# Matching a charged, methionine-centred surface: a minibinder against an SCP domain

The target is an SCP domain-containing protein from a Flavobacteriaceae bacterium, and the binder is an 81-residue helical minibinder. The site poses a mixed chemical problem. Acidic side chains line one part of it, basic side chains and histidines line another, and an exposed methionine lies between them. A binder has to answer both signs of charge and still cover the greasy patch. The structures and binding outcomes described here are all computed predictions, not experimental measurements.

Target sequence: MKKGIHLLAILTFLLSFSCSPPSLEEELDFFGLEQTANEQNSAQEIGPLATEVFSLINSYRSDLNLADLKWSDLAYGLALNHNEHMVETESLNHDNFNWRKSKISLQENASDVAENISRHFVDSQEVLEAWLMNQIHRQHIEGDFNNSAVAVSTDGKGQYYLTQIYFKK

Starting binder sequence: MKENLSSDKRLKLIKRDYRKMLKAMEEADGGNPEAYEEVRRLMRRALRRFNDDELSEFNTYLAEELKKRGREELFERFFGI

The predicted pose of the binder on its target:
Amino acid sequence: MKKGIHLLAILTFLLSFSCSPPSLEEELDFFGLEQTANEQNSAQEIGPLATEVFSLINSYRSDLNLADLKWSDLAYGLALNHNEHMVETESLNHDNFNWRKSKISLQENASDVAENISRHFVDSQEVLEAWLMNQIHRQHIEGDFNNSAVAVSTDGKGQYYLTQIYFKK
Amino acid sequence: MKENLSSDKRLKLIKRDYRKMLKAMEEADGGNPEAYEEVRRLMRRALRRFNDDELSEFNTYLAEELKKRGREELFERFFGI
């Protein structure tokens, strides 16, 4: 019984873990398809507001002599996906952040990843002001990052959800 | 750009301003658009007036008082988390 049964149990356990995630190409296709599908009939991204927040953050960073954040399409797709999750759950949360972080770390060779979230705002300046009131959010805005993206989504009921993802590569 | 005042003066300002914020938040939640703009003015004032540690104290006093009133949801509603 002994070592043979013990070894078989270990191999079974390892095989169970090795087949869980989809391939990188399947993940990229999934995000591409999701983005296309979400443009059809659901409450959609609010592009002008996302652009305003992104610009305000870079202006704030420039005033502090921090590096400009470059736009990342990968971070944008992940932020948009998370907004849809928050709309569906009707809550602010960081669910699946470790997965978003792992995705960015792998695909961008990033050394650090952070995110800020918000809802219940009416304009871009309000988002910046509210985030600066909180030490954790402010530390992300002022952090040693060089890439970012902002996504803004609506629940169709007059509420906005926003995710900004930052990373260093 | 933030003013440096004595420790007692700083604490009095924090307490005065968080109480104003609390009142404005409750009135804005009741549908008063002028109170909503007051919440935003008070945020901008706090950012000008207080350093990082003082902002943390301001937020702590505000959050604790909202919890005592059973209104924790107002903090997320106006600060976005």
């Amino acid at each position: 019984m002994k070592k043979g049964i013990h070894l078989l149990a270990i191999l079974t356990f390892l095989l169970s873990f090795s087949c869980s995630p989809p391939s990188l190409e399947e993940e990229l296709d999934f995000f591409g398809l999701e983005q296309t599908a979400n443009e059809q009939n659901s409450a959609q991204e609010i592009g002008p507001l996302a652009t305003e927040v992104f610009s305000l953050i870079n202006s704030y960073r420039s005033d502090l002599n921090l590096a400009d954040l470059k736009w990342s399409d990968l971070a944008y797709g992940l932020a948009l996906n998370h907004n849809e999750h928050m709309v569906e759950t009707e809550s602010l949360n960081h669910d699946n952040f470790n997965w978003r972080k792992s995705k960015i770390s792998l695909q961008e060779n990033a050394s650090d990843v952070a995110e800020n979230i918000s809802r219940h705002f009416v304009d871009s300046q309000e988002v910046l002001e509210a985030w600066l009131m909180n030490q954790i959010h402010r530390q992300h805005i002022e952090g040693d990052f060089n890439n970012s993206a902002v996504a803004v989504s609506t629940d169709g009921k007059g509420q906005y959800y926003l995710t900004q993802i930052y990373f260093k590569k | 750009m933030k003013e440096n005042l004595s420790s007692d003066k700083r604490l009095k300002l924090i307490k005065r301003d968080y109480r104003k914020m609390l009142k404005a938040m409750e009135e804005a939640d009741g549908g008063n658009p002028e109170a909503y703009e007051e919440v935003r003015r008070l945020m901008r004032r706090a950012l000008r007036r207080f350093n990082d540690d003082e902002l943390s104290e301001f937020n702590t006093y505000l959050a604790e008082e909202l919890k005592k009133r059973g209104r924790e949801e107002l903090f997320e509603r106006f600060f976005g988390i």

In the starting model, the binder's helix 2 faced the target's acidic Asp123, Glu126 and Glu129. Helices 2, 3 and 4 all packed around the target's Met133. Binder Asp52 paired with target Arg138, and binder Glu76 with target Arg119. This design was the first reference.

## Round 1: R40Q

R40Q scored below the reference, which therefore kept Arg40. This helix 2 residue had formed a salt bridge with target Asp123 and packed on Glu126. Gln40 kept the packing but lost the salt bridge. The likely reason is charge: glutamine is neutral and cannot pair ionically with an aspartate.

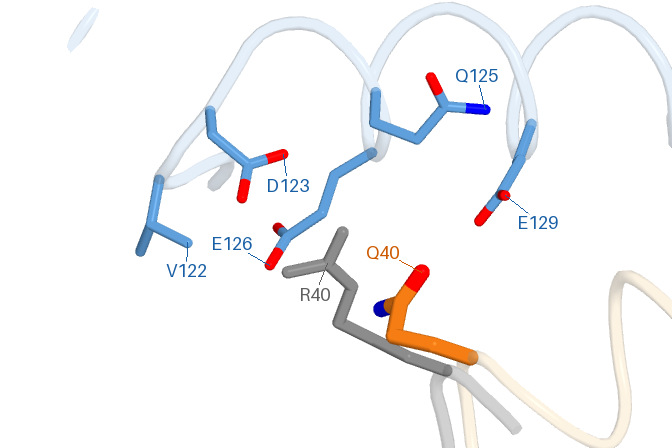
Close-up of R40Q, with the old side chain in gray, the new one in orange and the target's Val122, Asp123, Gln125, Glu126 and Glu129 in blue. Throughout, dashed lines are the polar contacts of just the one model drawn; the discussion ignores those that don't recur across predictions.

## Round 2: R40N

R40N, at the same helix 2 position, scored far below the reference, and Arg40 stayed. The variant complex could not be modelled with confidence, so there are no new contacts to read. Asparagine is neutral like glutamine and also shorter, which probably left even less to offer the acidic surface.

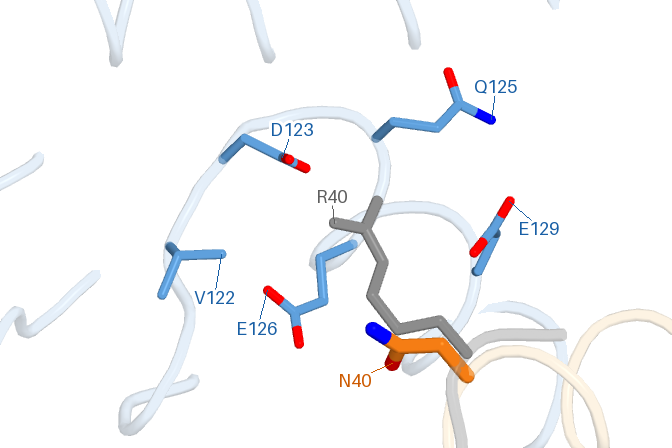
Close-up of R40N with the target's Val122, Asp123, Gln125, Glu126 and Glu129.

## Round 3: Y36H + S56D

The pair Y36H + S56D was predicted to be harmless, scoring level with the reference, which stayed unchanged. Tyr36, on helix 2, had hydrogen-bonded to target Glu126, and His36 did the same. On helix 3, residue 56 made only marginal contact with target Gln135 before and after. With the contacts so alike, an even result is unsurprising.

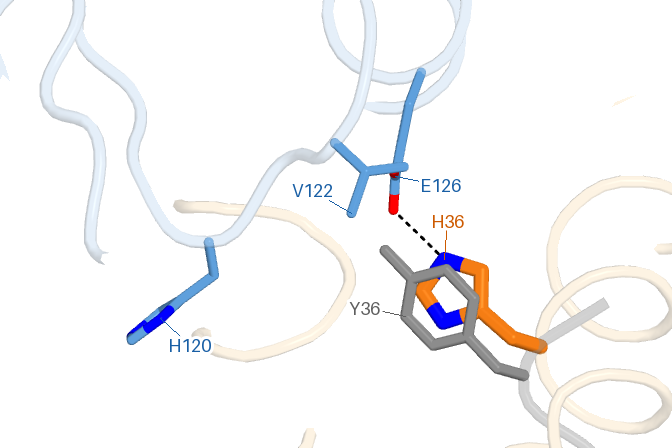
Close-up of Y36H with the target's His120, Val122 and Glu126.

## Round 4: L47F

L47F scored far below the reference, so Leu47 was retained. This helix 2 leucine had packed on target Leu132 and Met133. The phenylalanine variant gave no trustworthy complex. Both side chains are hydrophobic, so size is the likelier problem: the bulkier ring may not have fitted the space leucine filled.

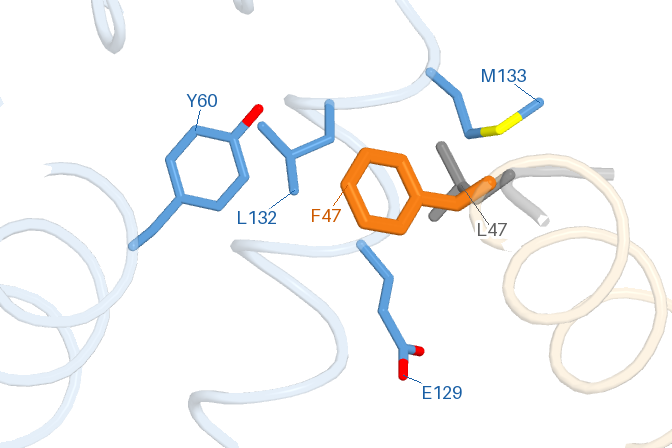
Close-up of L47F with the target's Tyr60, Glu129, Leu132 and Met133.

## Round 5: L47E + D52N + R77I

The triple mutation L47E + D52N + R77I scored far below the reference, and none of it was kept. In the reference, Leu47 packed on target Leu132 and Met133, Asp52 on helix 3 formed a salt bridge with target Arg138, and Arg77 on helix 4 packed on target His120. The variant's pose was too uncertain to show what replaced these contacts. A charge in place of Leu47 and a lost charge at 52 are both plausible causes, but the round cannot separate them.

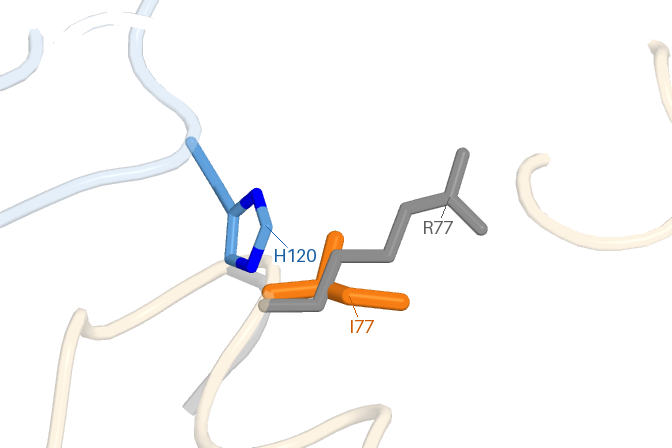
Close-up of R77I, the variant laid onto the earlier design's pose, with the target's His120.

## Round 6: F58W + G80R

F58W + G80R scored below the reference, which kept Phe58 and Gly80. Trp58, on helix 3, still packed on target Met133, as Phe58 had. Arg80, in the C-terminal loop, made only slight contact with target Leu92. Nearby, Glu76 lost its packing on Leu92 and Arg77 its packing on His120, while Ile81 gained contacts with Ser118, Ala130 and Trp131. Disturbance around the loop may have cost more than it gained, though the two mutations were not tested apart.

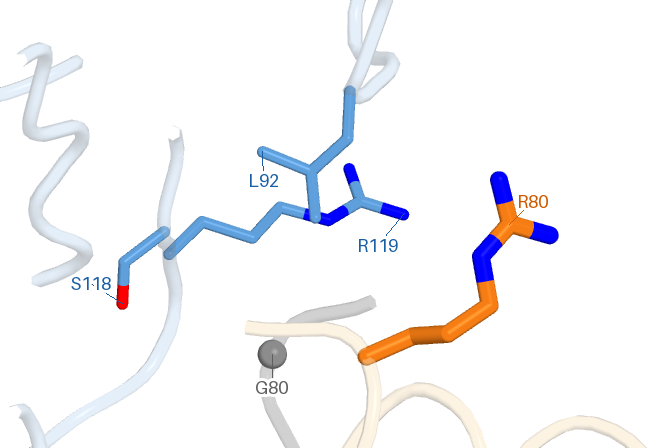
Close-up of G80R with the target's Leu92, Ser118 and Arg119.

## Round 7: M43R

M43R scored above the reference and became the new one. Met43, on helix 2, had only grazed target Ala130 and Met133. Arg43 formed a salt bridge with target Glu126 and packed on Met133. A positive charge facing an acidic stretch is the probable source of the gain, with the arginine's long chain still able to cover the methionine.

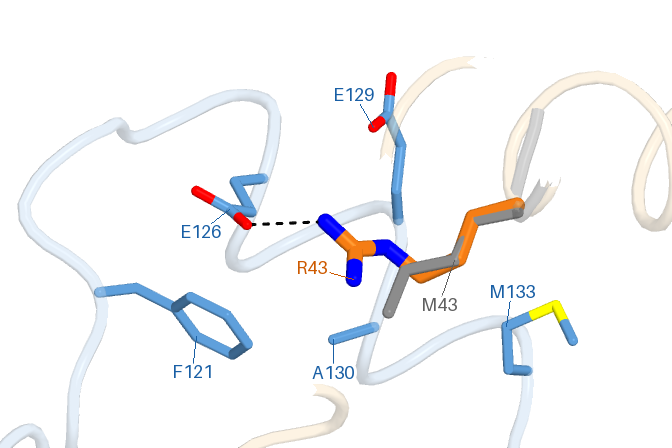
Close-up of M43R with the target's Phe121, Glu126, Glu129, Ala130 and Met133.

## Round 8: E76W

E76W was predicted to be strongly harmful, scoring far below the reference, and Glu76 remained. From helix 4, Glu76 had formed a salt bridge with target Arg119, hydrogen-bonded to His120 and packed on Leu92. Trp76 kept little more than a light touch on His120. Tryptophan has no negative charge to offer Arg119, which probably explains much of the loss.

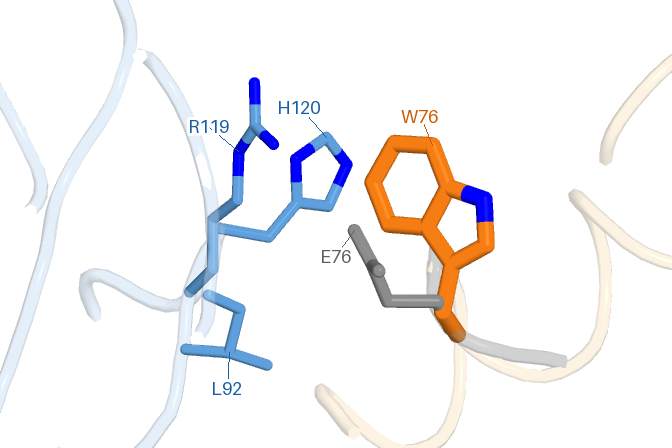
Close-up of E76W with the target's Leu92, Arg119 and His120.

## Round 9: F79V

F79V was predicted to be harmless: it scored about the same as the reference, which kept Phe79. Near the end of helix 4, Phe79 had packed on target Met133, whereas the smaller Val79 only brushed Ala130. Backbone hydrogen bonds from Gly80 disappeared, while Arg43, Arg77 and Ile81 each gained packing. These gains may have offset the losses.

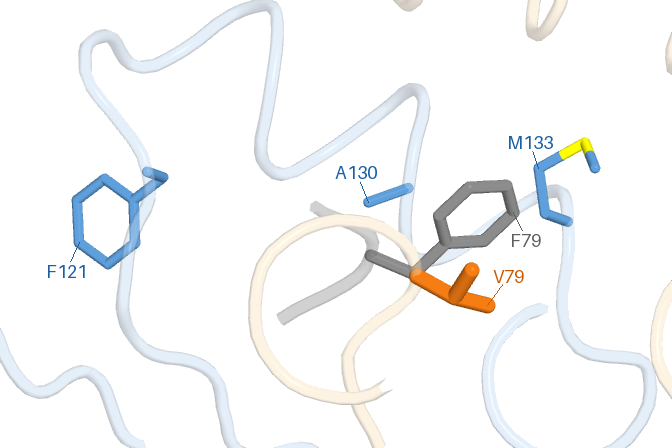
Close-up of F79V with the target's Phe121, Ala130 and Met133.

## Round 10: E76Y

E76Y scored below the reference, so Glu76 stayed again. Tyr76 lost the salt bridge with target Arg119 and the hydrogen bond to His120, leaving slight contact with Leu92. Tyrosine is polar but normally uncharged, so the missing negative charge is again the simplest explanation.

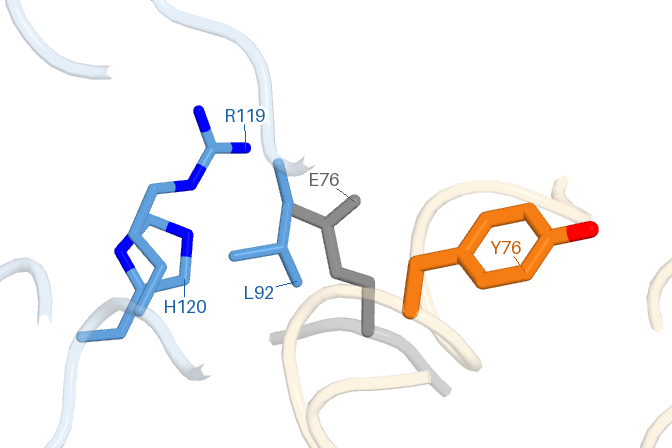
Close-up of E76Y with the target's Leu92, Arg119 and His120.

## Round 11: R44K + R77N + I81K

R44K + R77N + I81K scored above the reference, and all three mutations were carried forward. On helix 2, Lys44 preserved the salt bridge with target Glu129. On helix 4, Asn77 hydrogen-bonded to target Arg119 and packed on His120, where Arg77 had made only passing contact. At the C-terminus, the Lys81 side chain hydrogen-bonded to the backbone of Leu92, and its own backbone bonded to Ile117 and His137. The added polar contacts probably helped, but the credit cannot be divided among the three.

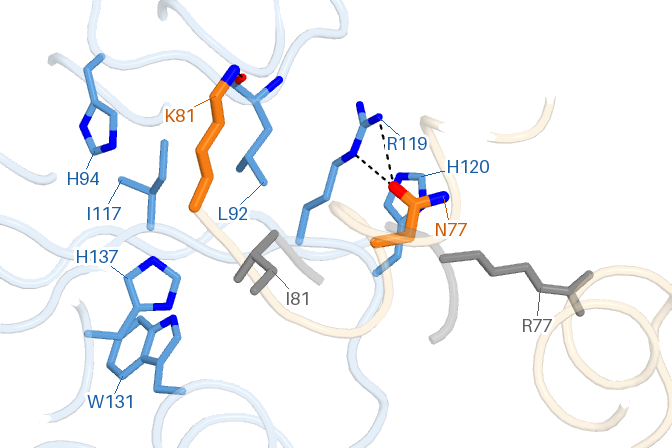
Close-up of I81K and R77N with the target's Leu92, His94, Ile117, Arg119, His120, Trp131 and His137.

## Round 12: Y36H

Y36H, this time alone, scored above the reference and was adopted. In this reference, Tyr36 had no lasting contact with the target. His36 packed on target Val122 and Glu126 and hydrogen-bonded to Glu126. Histidine, smaller than tyrosine and still polar, seems to have suited this edge better. In round 3 it had merely replaced a hydrogen bond that tyrosine already made, which may be why it brought no gain there.

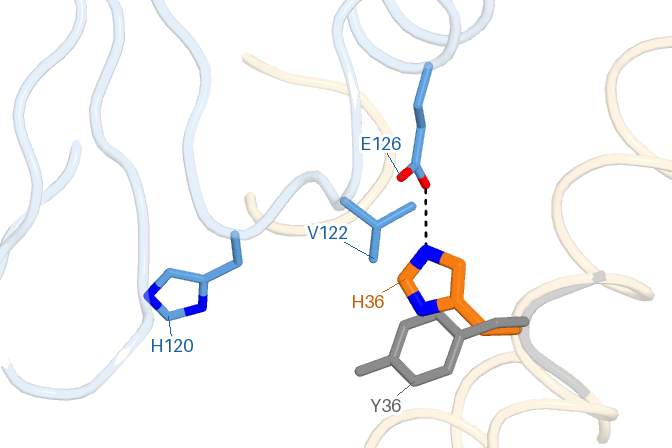
Close-up of Y36H with the target's His120, Val122 and Glu126.

## Round 13: L55E

L55E scored far below the reference, and Leu55 was kept. On helix 3, Leu55 had packed on target Met133. Glu55 still did, and it added a salt bridge with target Arg138. Arg43, however, lost its packing on Glu126 and its salt bridge with Glu129. The contacts at position 55 do not account for so large a drop.

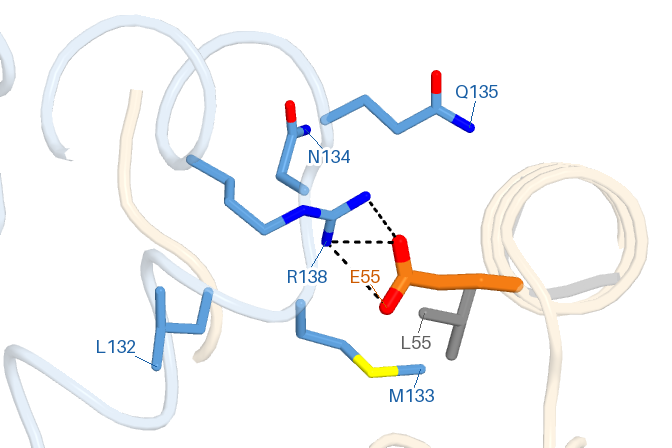
Close-up of L55E with the target's Leu132, Met133, Asn134, Gln135 and Arg138.

## Round 14: F58Q + N59K

F58Q + N59K scored far below the reference, which held on to both helix 3 residues. Phe58 had packed on target Met133, and the Asn59 side chain had hydrogen-bonded to that methionine's backbone. Gln58 scarcely reached Met133, and Lys59 packed on Asn134 instead. Losing a hydrophobic contact and a hydrogen bond together is a reasonable explanation, but their shares are unknown.

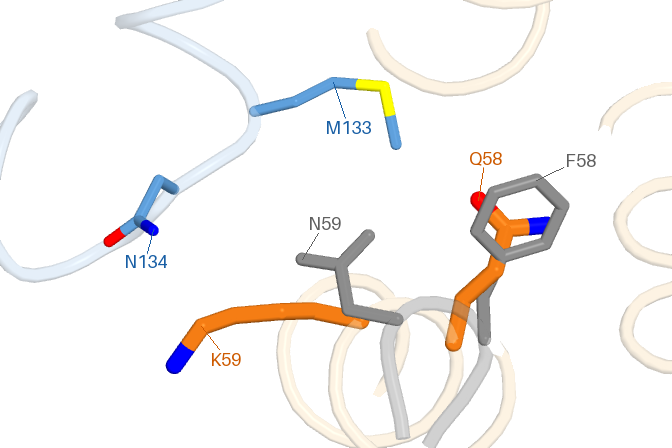
Close-up of N59K and F58Q with the target's Met133 and Asn134.

## Round 15: K20R

K20R was predicted to be harmless, scoring about level with the reference, which kept Lys20. The residue lies on helix 1 and had no steady contact with the target in either form. The swap also preserved its positive charge, so little change would be expected.

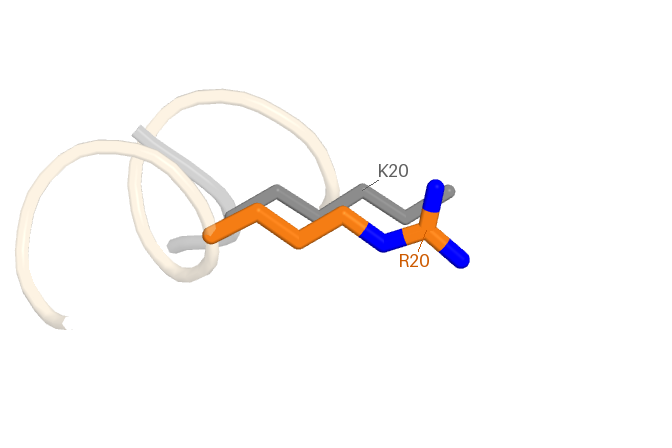
Close-up of K20R, where no target residue is close enough to be drawn.

## Round 16: K67A + E76D

K67A + E76D scored about the same as the reference, and neither mutation was carried forward. Residue 67, on helix 3, had no steady target contact before or after. By this stage Glu76 made only light contact with target Leu92 and Arg119, and Asp76 touched Leu92 alone. With so little contact at stake, and the negative charge at 76 retained, an even score is understandable.

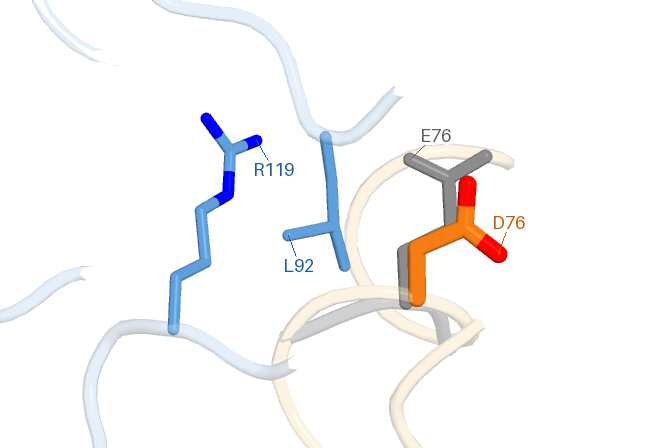
Close-up of E76D with the target's Leu92 and Arg119.

## Round 17: N59I + E73K

N59I + E73K scored below the reference, so Asn59 and Glu73 stayed. Ile59 packed on target Met133 but lost the hydrogen bond to its backbone, which isoleucine's side chain cannot make. On helix 4, residue 73 had only slight target contact in both forms. Arg40 and Arg43 also lost their salt bridges with Glu129. The lost hydrogen bond probably contributed, though E73K may have too.

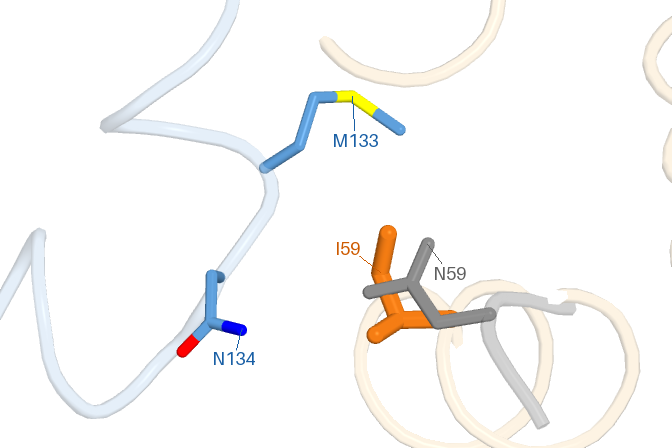
Close-up of N59I with the target's Met133 and Asn134.

## Round 18: L55R + R69K

L55R + R69K scored above the reference and replaced it. Arg55 kept the packing on target Met133, despite placing a positive charge near target Arg138. Residue 69, also on helix 3, had no steady target contact either way. Leu47 gained packing on Glu129, while Arg43 lost its salt bridge there. The contacts do not clearly explain the gain, and R69K was not tested separately.

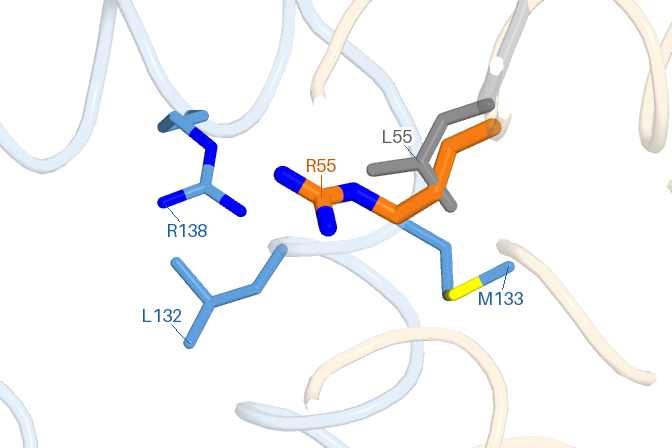
Close-up of L55R with the target's Leu132, Met133 and Arg138.

## The final design

The design from round 18 was the overall best. It scored far above the starting binder, and its interface was modelled with confidence. It carries Y36H, M43R, R44K, L55R, R69K, R77N and I81K.

Final binder sequence: MKENLSSDKRLKLIKRDYRKMLKAMEEADGGNPEAHEEVRRLRKRALRRFNDDERSEFNTYLAEELKKKGREELFENFFGK

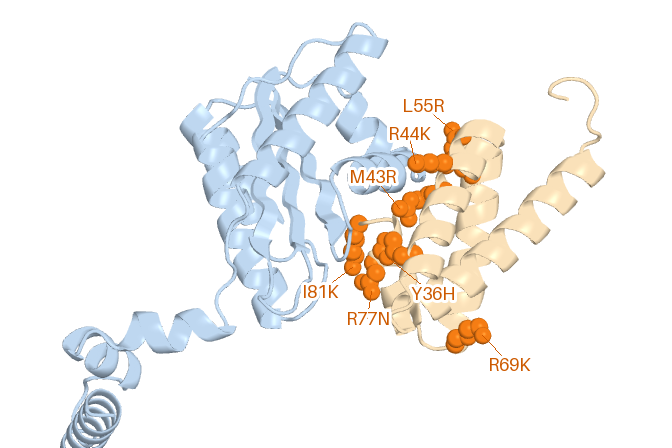
The whole final complex, with the target in pale blue, the binder in pale orange and the side chains that differ from the start as orange spheres.

## What this target wants from a binder

The predictions favor positive charge on helix 2, facing the target's acidic residues. Arg40 is the clearest case, since both neutral replacements scored lower. Arg43 was predicted to be helpful on its own. Lysine served at 44, though it was tested only alongside other changes. His36 suits the edge near Val122 and Glu126, with a predicted benefit that appeared only in the later reference.

Around the target's Met133, the predictions favor keeping Leu47, Phe58 and Asn59. Phenylalanine at 47 was predicted to be strongly harmful by itself. The evidence for 58 and 59 comes from paired mutations, so it is less certain. Phe79 is more forgiving, as valine there left the score about the same.

Position 55 warns against reading charge too simply. Glutamate there scored far lower despite pairing with Arg138, while arginine arrived with a gain, in company with R69K.

Near target Arg119, position 76 should avoid tryptophan and tyrosine; an acidic residue is the safer choice. Asn77 and Lys81 supply polar contacts at this end, but their value was seen only together with R44K. Asp52 pairs with Arg138 and is sensible to keep, although its only test was within a harmful triple mutation.